Tuning a minibinder against a biotin carboxyl carrier protein

The target is the biotin carboxyl carrier protein of acetyl-CoA carboxylase from Micromonospora, possibly just one domain of it.

Target sequence: MVEVEWPEGTPGVAATVPAVPLVEADAGLHYVCAPMVATLYLAPSPGADPFVSEGDHVVPGQQVAILEAMKMMIPVEADRAGEVVKVLVPNATPVEYGERLIALAVSEG

Starting binder: SIDDIFDEIQSILKKIVLIFMEAFKRHGGGPPDEFEELQDELLKIIKKVDNTDSEEEYKKYKKELEELYKKAKKIYKKIINN

Modelled complex:
Amino acid sequence: MVEVEWPEGTPGVAATVPAVPLVEADAGLHYVCAPMVATLYLAPSPGADPFVSEGDHVVPGQQVAILEAMKMMIPVEADRAGEVVKVLVPNATPVEYGERLIALAVSEG
Amino acid sequence: SIDDIFDEIQSILKKIVLIFMEAFKRHGGGPPDEFEELQDELLKIIKKVDNTDSEEEYKKYKKELEELYKKAKKIYKKIINN
């Protein structure tokens, strides 16, 4: 009788865990979220520089994007002071209610 | 006119969105659970408005949006009082 057995991973070995999800946990990050379904624009017009880039410092009330819905343009503003850690949604991309748009590292700890 | 009614729809929508934005700010930047049903209703109304050019339908959807605005204000008031 011939048995074929697949190689098994080593049980309980943390060193074999893929390190791909080394993205930091959300601790200390603040998210600017979409207040409604819309299309997100990261710049004031096609070909223009974005409102913000990763690494930029922002202040409360600073415009970081535009949401377009129902032929309206709704400015998206930072609600906290901090550094833009990541722009989570590409330009000209549909977003849903509550979708995270921009991750901020808040300036006060 | 159709343009006038659409402008009124946009105005009411903007008021609702401002309520959502203020609620998000107060709720740590994200959507409060209390607004989940309102958002679903809002989405349905937006789709209806987007799929019509009828003045009669715009008037109907404007009325629906006004009722939603009243609900949004009421829920927001409960949130800020707690």

The 82-residue binder meets the target with two helices and their connecting loop. Along helix 1, Phe6, Gln10, Leu13 and Lys14 cover target Met70 to Met72, while Val17, Phe20, Met21 and Phe24 surround target Pro35. The loop's Pro31 rests on target Tyr97 and Gly98, and helix 2 reaches target Tyr97, Val37 and Met70.

All structures and outcomes here come from computational prediction, not from experiments. Each candidate is built on, and compared with, the best design so far, called the parent.

Candidate 1 is F24L/G28N/Q39M/E41R. Phe24 lies on target Cys33, Pro35 and Tyr97, and Gln39 also meets that tyrosine. Gly28 grazes target His30 and Arg80, while Glu41 has no regular partner. This variant should bind far less tightly than the parent, which stays. No reliable pose emerges. Losing the broad Phe24 ring is a plausible cause, but four replacements share the blame.

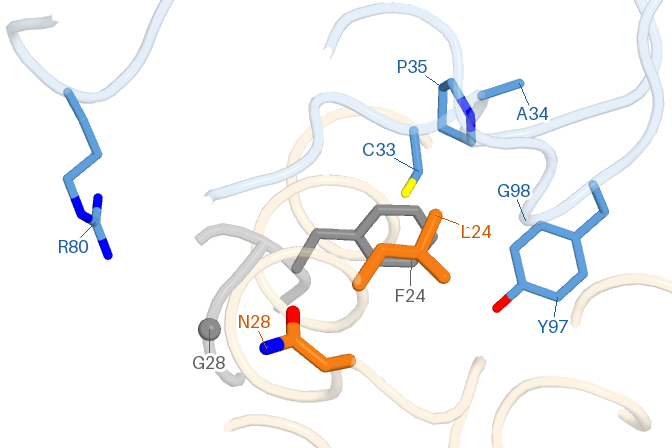
F24L and G28N near target Cys33, Pro35, Arg80 and Tyr97, with old side chains gray, new ones orange and target residues blue. Throughout, dashed lines are the polar contacts of just the one model drawn; the text follows the consensus of the predictions, so the two can differ.

Candidate 2 is L43N, replacing a helix 2 leucine that rests against target Val37. The predicted binding verdict is an improvement, making this the new parent. Asn43 only brushes Val37, so the contacts do not explain the gain, though a large hydrophobic side chain seems unnecessary here.

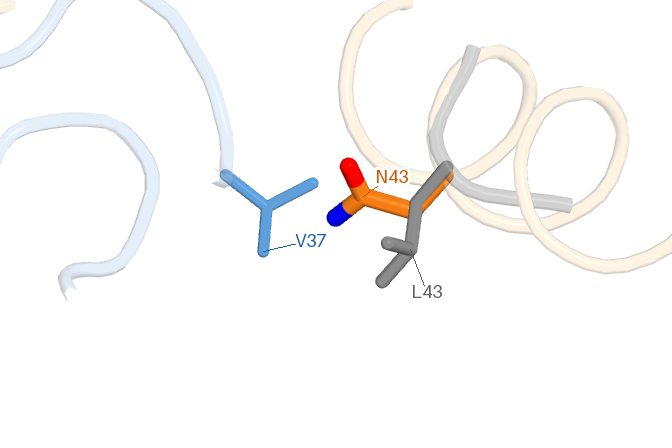
L43N beside target Val37.

Candidate 3 is L13M/F24E/P31V/E36L. Leu13 touches target Met36, Met70 and Met72, Phe24 and Pro31 share target Tyr97 and Gly98, and Glu36 makes no lasting contact. The replacements render the modelled binder far less sticky, and are dropped. The pose is uncertain. Burying a carboxylate where Phe24 covered a largely nonpolar patch would be costly, which may contribute.

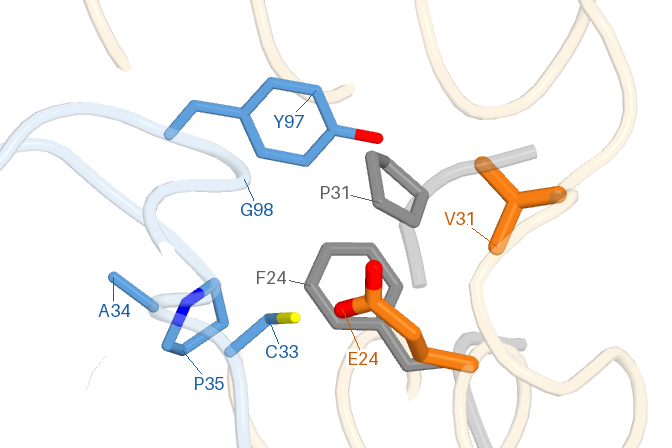
F24E and P31V by target Cys33, Pro35, Tyr97 and Gly98.

Candidate 4 is K14L/F24L/P31I/N43S. Lys14 leans on target Met72, Phe24 and Pro31 cover the target's Tyr97 area, and Asn43 skims target Val37. Predicted binding drops sharply, so the parent stands. Again there is no dependable pose. Removing both the aromatic ring and the loop-stiffening proline may undo that end of the interface.

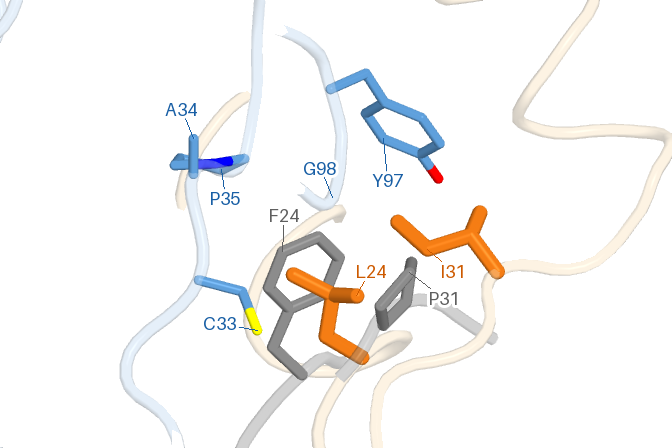
F24L and P31I by target Cys33, Pro35, Tyr97 and Gly98.

Candidate 5 is F6L/I46V, changing two residues that contact target Met70 from opposite helices. It should bind much more weakly than the parent and is set aside. Val46 still reaches Met70, and Asn43 settles onto target Val37, but Leu6 leaves Met70 and merely grazes target Lys71. That points toward the lost ring, since aromatics pair well with methionine.

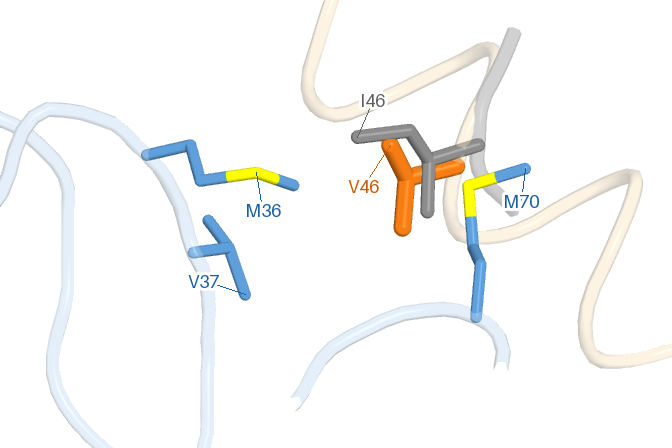
I46V near target Met36, Val37 and Met70.

Candidate 6 is E36F/I46E. In helix 2, Glu36 has no consistent partner and Ile46 contacts target Met70. The computed verdict on binding is much worse, and neither is kept. Phe36 gains target Tyr97 and Glu46 still meets Met70, but Gln10 loses its packing against target Met72. A charge against methionine may cost more than the new aromatic contact returns.

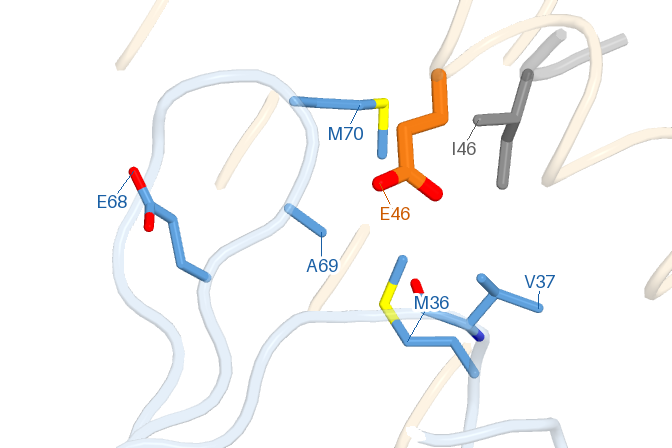
I46E near target Met36, Glu68 and Met70.

Candidate 7 is L13F/P31E. Leu13 sits among target Met36, Met70 and Met72, and Pro31 lies on target Tyr97 and Gly98. The pair leaves the binder far less sticky in the prediction, so the parent remains. Phe13 adds target Ala69, but Glu31 hardly reaches the proline's partners, Phe20 loses target Pro35, and Phe24 loses Gly98. Extra bulk among the methionines or a looser loop could be responsible.

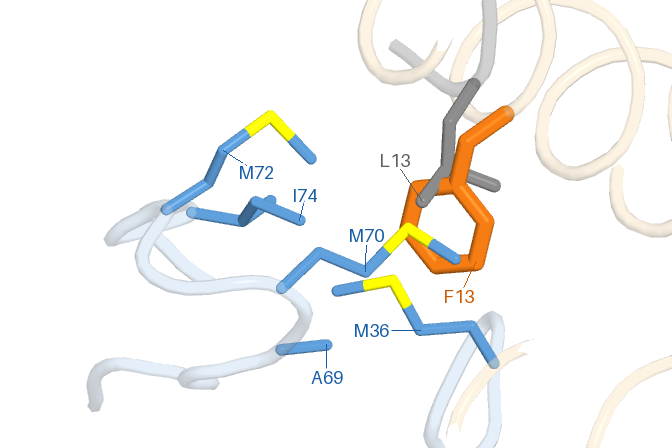
L13F among target Met36, Ala69, Met70 and Met72.

Candidate 8 is I9F/G29A/F35S/E36D. Ile9 grazes target Met70, Gly29 skims target His30, Tyr31, Cys33 and Asp79, Phe35 brushes target Tyr97, and Glu36 has no steady partner. Modelled binding falls steeply, and the set is discarded. With no trustworthy pose, contacts cannot explain this, though such peripheral residues might support the binder's own shape.

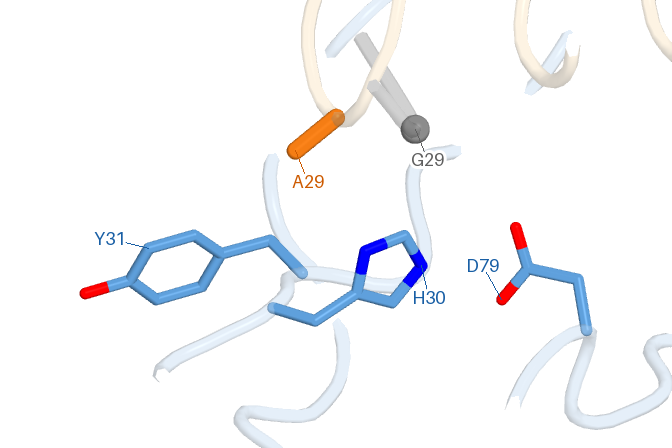
G29A laid onto the parent's pose, near target His30, Tyr31 and Asp79.

Candidate 9 is G29A alone, at the loop glycine that lightly touches those same four target residues. It should bind less tightly than the parent, which is retained. Ala29 holds no contact, Phe20 loses target Tyr97, and Phe24 trades target Gly98 for Ala34. Glycine may permit a turn or close approach that a side chain hinders. The predicted loss is milder than candidate 8's, so the other replacements probably mattered there.

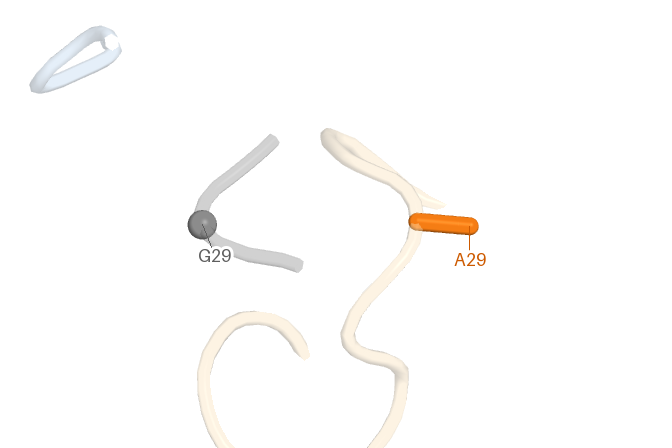
G29A with the old binder laid onto the new pose, where no target residue is close enough to draw.

Candidate 10 is L42F/D50E, both in helix 2. Leu42 makes no stable target contact, and Asp50 just reaches target Met70. The predicted verdict is improved binding, and this becomes the parent. Phe42 now lies against target Met36, and Glu50 against Met70. Both longer side chains appear to close gaps around the methionines, though their contributions cannot be separated.

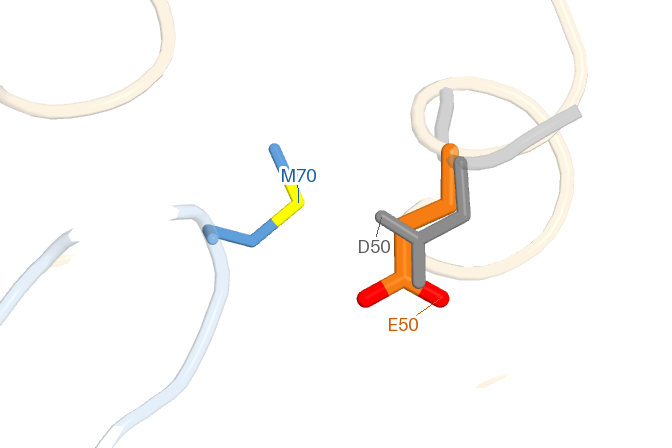
D50E beside target Met70.

Candidate 11 is N43M/E50H. Asn43 brushes target Val37, and Glu50 rests on target Met70. Together they make the modelled binder much less sticky, and are not carried forward. No convincing pose is found. Methionine returns hydrophobic bulk to position 43, where candidate 2 favored asparagine, but the histidine could also be responsible.

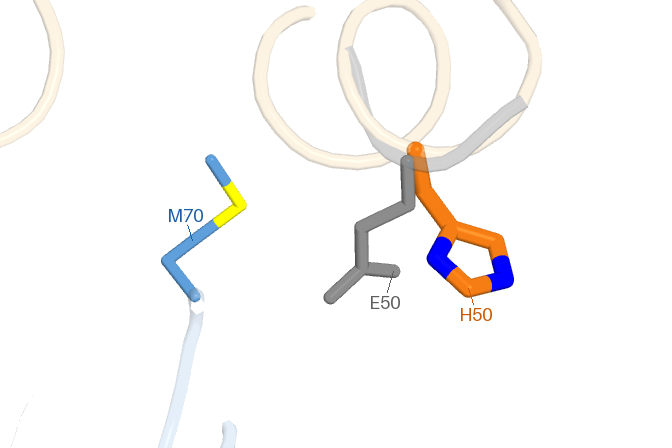
E50H laid onto the parent's pose, beside target Met70.

Candidate 12 is F35E/N43M, at two light contacts, with target Tyr97 and Val37 respectively. Computed binding drops a long way, leaving the parent in place. The pose is again unresolved. Met43 is common to this candidate and the previous one, which makes it a suspect, but exchanging a ring for a charge might also unsettle helix 2.

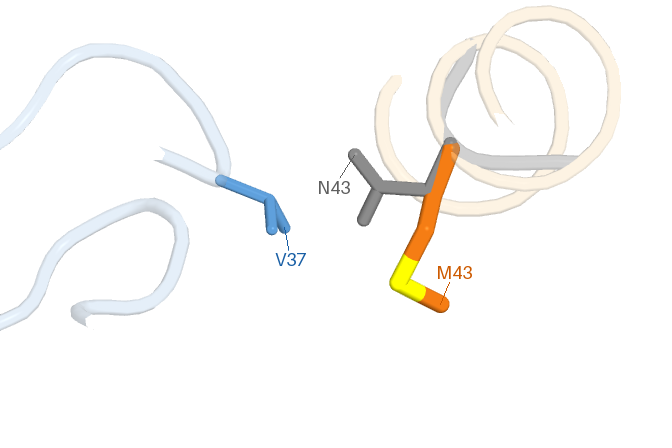
N43M laid onto the parent's pose, beside target Val37.

Candidate 13 is Q10M. Gln10, in helix 1, hydrogen bonds to the backbone of target Met70 and lies against target Met72. The variant should bind far less tightly, so glutamine stays. Met10 touches both methionines but cannot donate that bond, while Phe6 loses target Lys71 and Leu13 loses Met70. The amide probably holds the helix in register, a job that nonpolar contact does not replace.

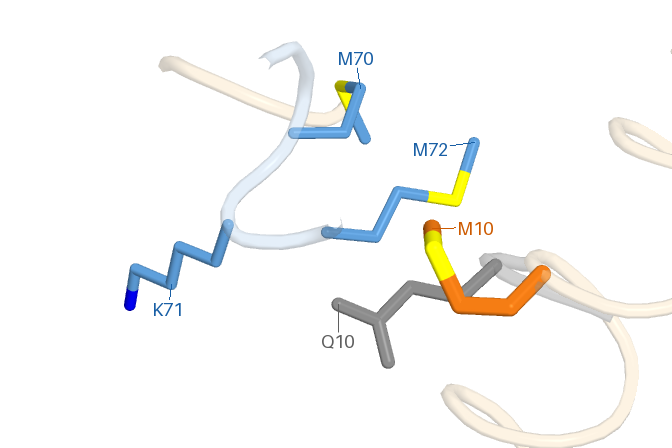
Q10M by target Met70, Lys71 and Met72.

Candidate 14 is K25R/G29E. Lys25, in helix 1, contacts target Asp79, and Gly29 skims the target around His30. The modelled binding verdict is worse, and the parent is unchanged. Arg25 keeps Asp79 and adds a backbone hydrogen bond to target Arg80, but Glu29 loses touch with the target. As in candidate 9, giving up the glycine is the likely cost.

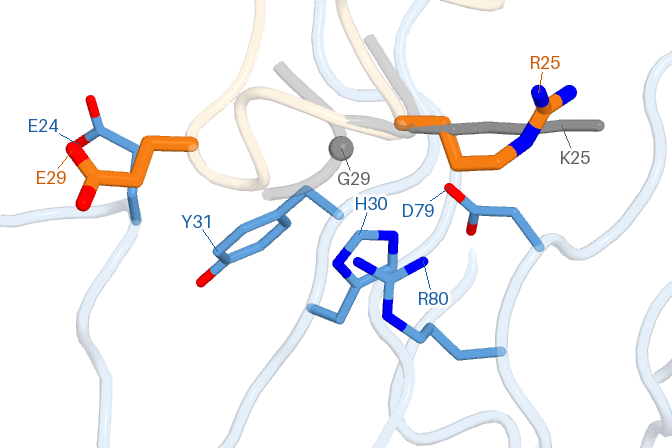
K25R and G29E near target His30, Tyr31, Asp79 and Arg80.

Candidate 15 is K14A/Q39M, where Lys14 contacts target Met72 and Gln39 contacts target Tyr97. The predicted binder becomes far less sticky, and both are dropped. Ala14 scarcely reaches Met72. Met39 touches target Pro35 and Tyr97, but Phe20, Phe24 and Pro31 all lose that tyrosine. The methionine may disturb this cluster, although the shortened residue 14 could contribute.

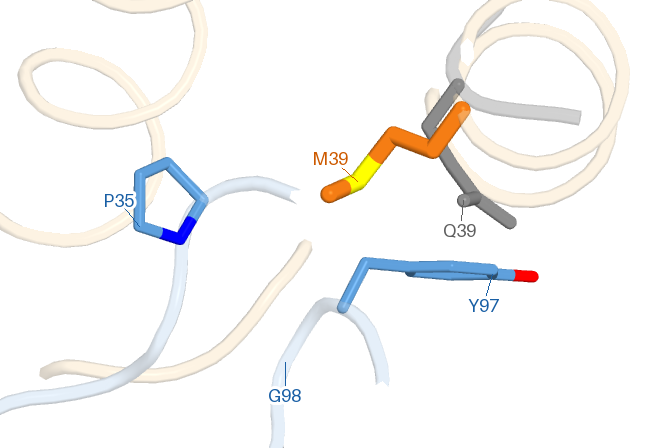
Q39M by target Pro35, Tyr97 and Gly98.

Candidate 16 is V17Y/F24V. Val17 sits on target Pro35, Met36 and Ile74, and Phe24 spans target Cys33, Pro35, Tyr97 and Gly98. Predicted binding falls heavily, so the parent holds. Tyr17 keeps the valine's partners and hydrogen bonds to the backbone of target Pro75, but Val24 retains only Tyr97. The new bond seemingly cannot make up for the lost coverage.

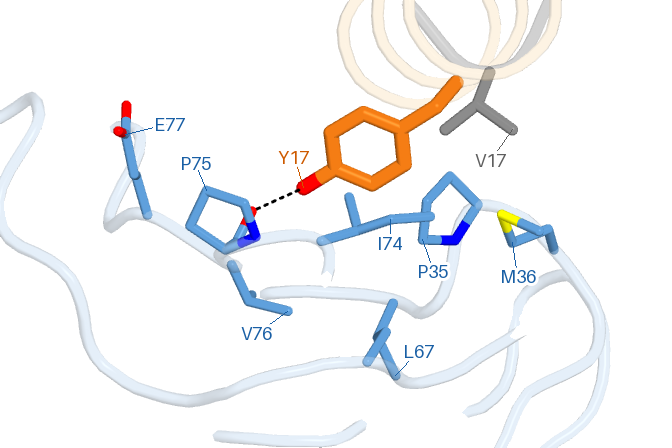
V17Y near target Pro35, Met36, Ile74 and Pro75.

Candidate 17 is F24A/Q39M, changing two residues that share target Tyr97. It should bind much less tightly than the parent and goes no further. No reliable pose forms. Alanine would leave the target's Pro35 patch poorly covered, but Met39 is also suspect after candidate 15.

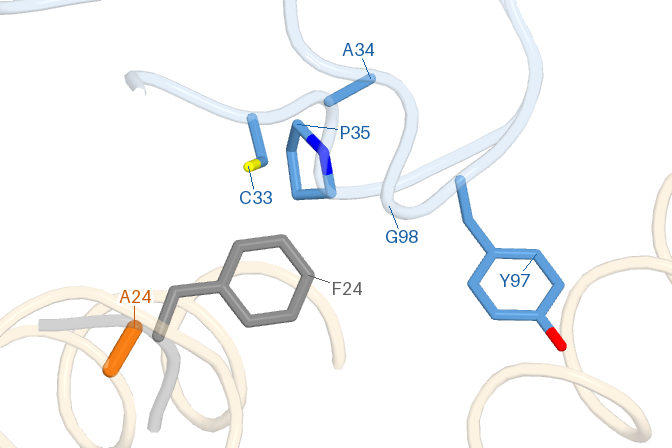
F24A by target Cys33, Pro35, Tyr97 and Gly98.

Candidate 18 is L13V/K14F/E36D/I46V. Leu13 touches target Met70 and Met72, Lys14 touches Met72, Ile46 touches Met70, and Glu36 has no regular partner. The computed verdict is better binding, and all four enter the new parent. Val13 reaches target Met36 as well, Phe14 moves onto target Ile74, Val46 keeps Met70, and Asp36 remains unengaged. Compact valines and a ring on Ile74 may fit more snugly, though none is tested alone. Valine's tolerance at 46 here also points back to F6L in candidate 5.

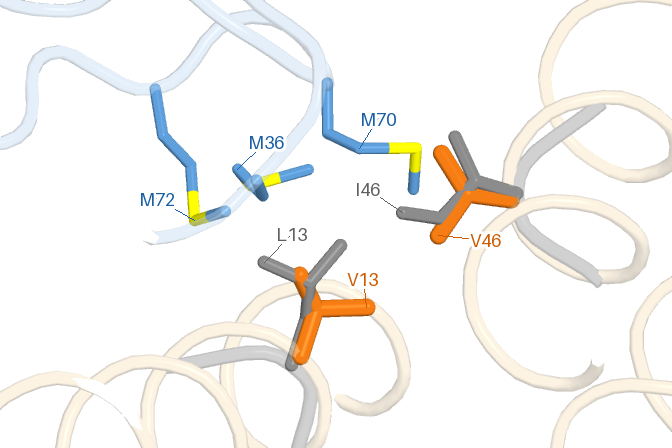
L13V and I46V by target Met36, Met70 and Met72.

Candidate 19 is F14R/F24Y/P31L/F35H. Phe14 lies on target Ile74, Phe24 and Pro31 cover the target's Tyr97 area, and Phe35 grazes that tyrosine. The replacements make the modelled binder far less sticky, and the parent is kept. Arg14 shifts to target Met72, Tyr24 only skims target Pro35 and Tyr97, and Leu31 and His35 disengage. Phe20 loses both its partners. Gln39 and Asn43 gain hydrogen bonds to the target backbone, but these apparently cannot offset the lost nonpolar packing.

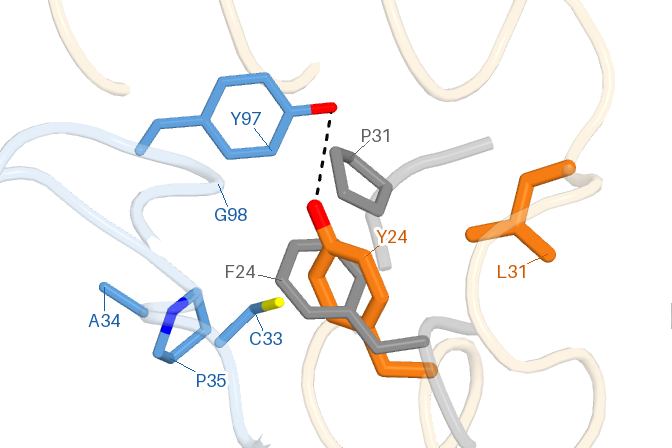
F24Y and P31L by target Cys33, Pro35, Tyr97 and Gly98.

The best design overall is candidate 18, carrying L13V/K14F/E36D/L42F/L43N/I46V/D50E. It is predicted to bind far better than the start, with a confidently modelled interface.

Final binder: SIDDIFDEIQSIVFKIVLIFMEAFKRHGGGPPDEFDELQDEFNKIVKKVENTDSEEEYKKYKKELEELYKKAKKIYKKIINN

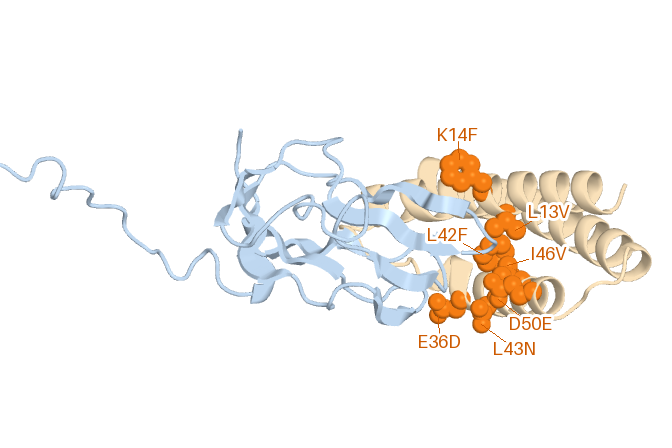
The final complex, with the target pale blue, the binder pale orange and side chains that differ from the start as orange spheres.

The predictions favor close, mostly nonpolar cover of two target patches. Around target Met36, Met70, Met72 and Ile74, they favor phenylalanines at binder positions 6, 14 and 42, compact valines at 13 and 46, and the reach of Glu50, although these were only tested in combinations. The clearest polar requirement is Gln10, with its hydrogen bond to the target Met70 backbone. Small, polar Asn43 is preferred to leucine beside target Val37.

Around target Cys33, Pro35, Tyr97 and Gly98, they favor keeping Val17, Phe20, Met21, Phe24, Pro31 and Gln39, with Gly29 in the loop. Every candidate that replaced Phe24 or Pro31 fared far worse in prediction, though always with other replacements present. The predictions also caution against methionine at 10, 39 or 43, a charge at 46, a side chain at 29, and gaining a hydrogen bond at the expense of packing on the target's Pro35 and Tyr97.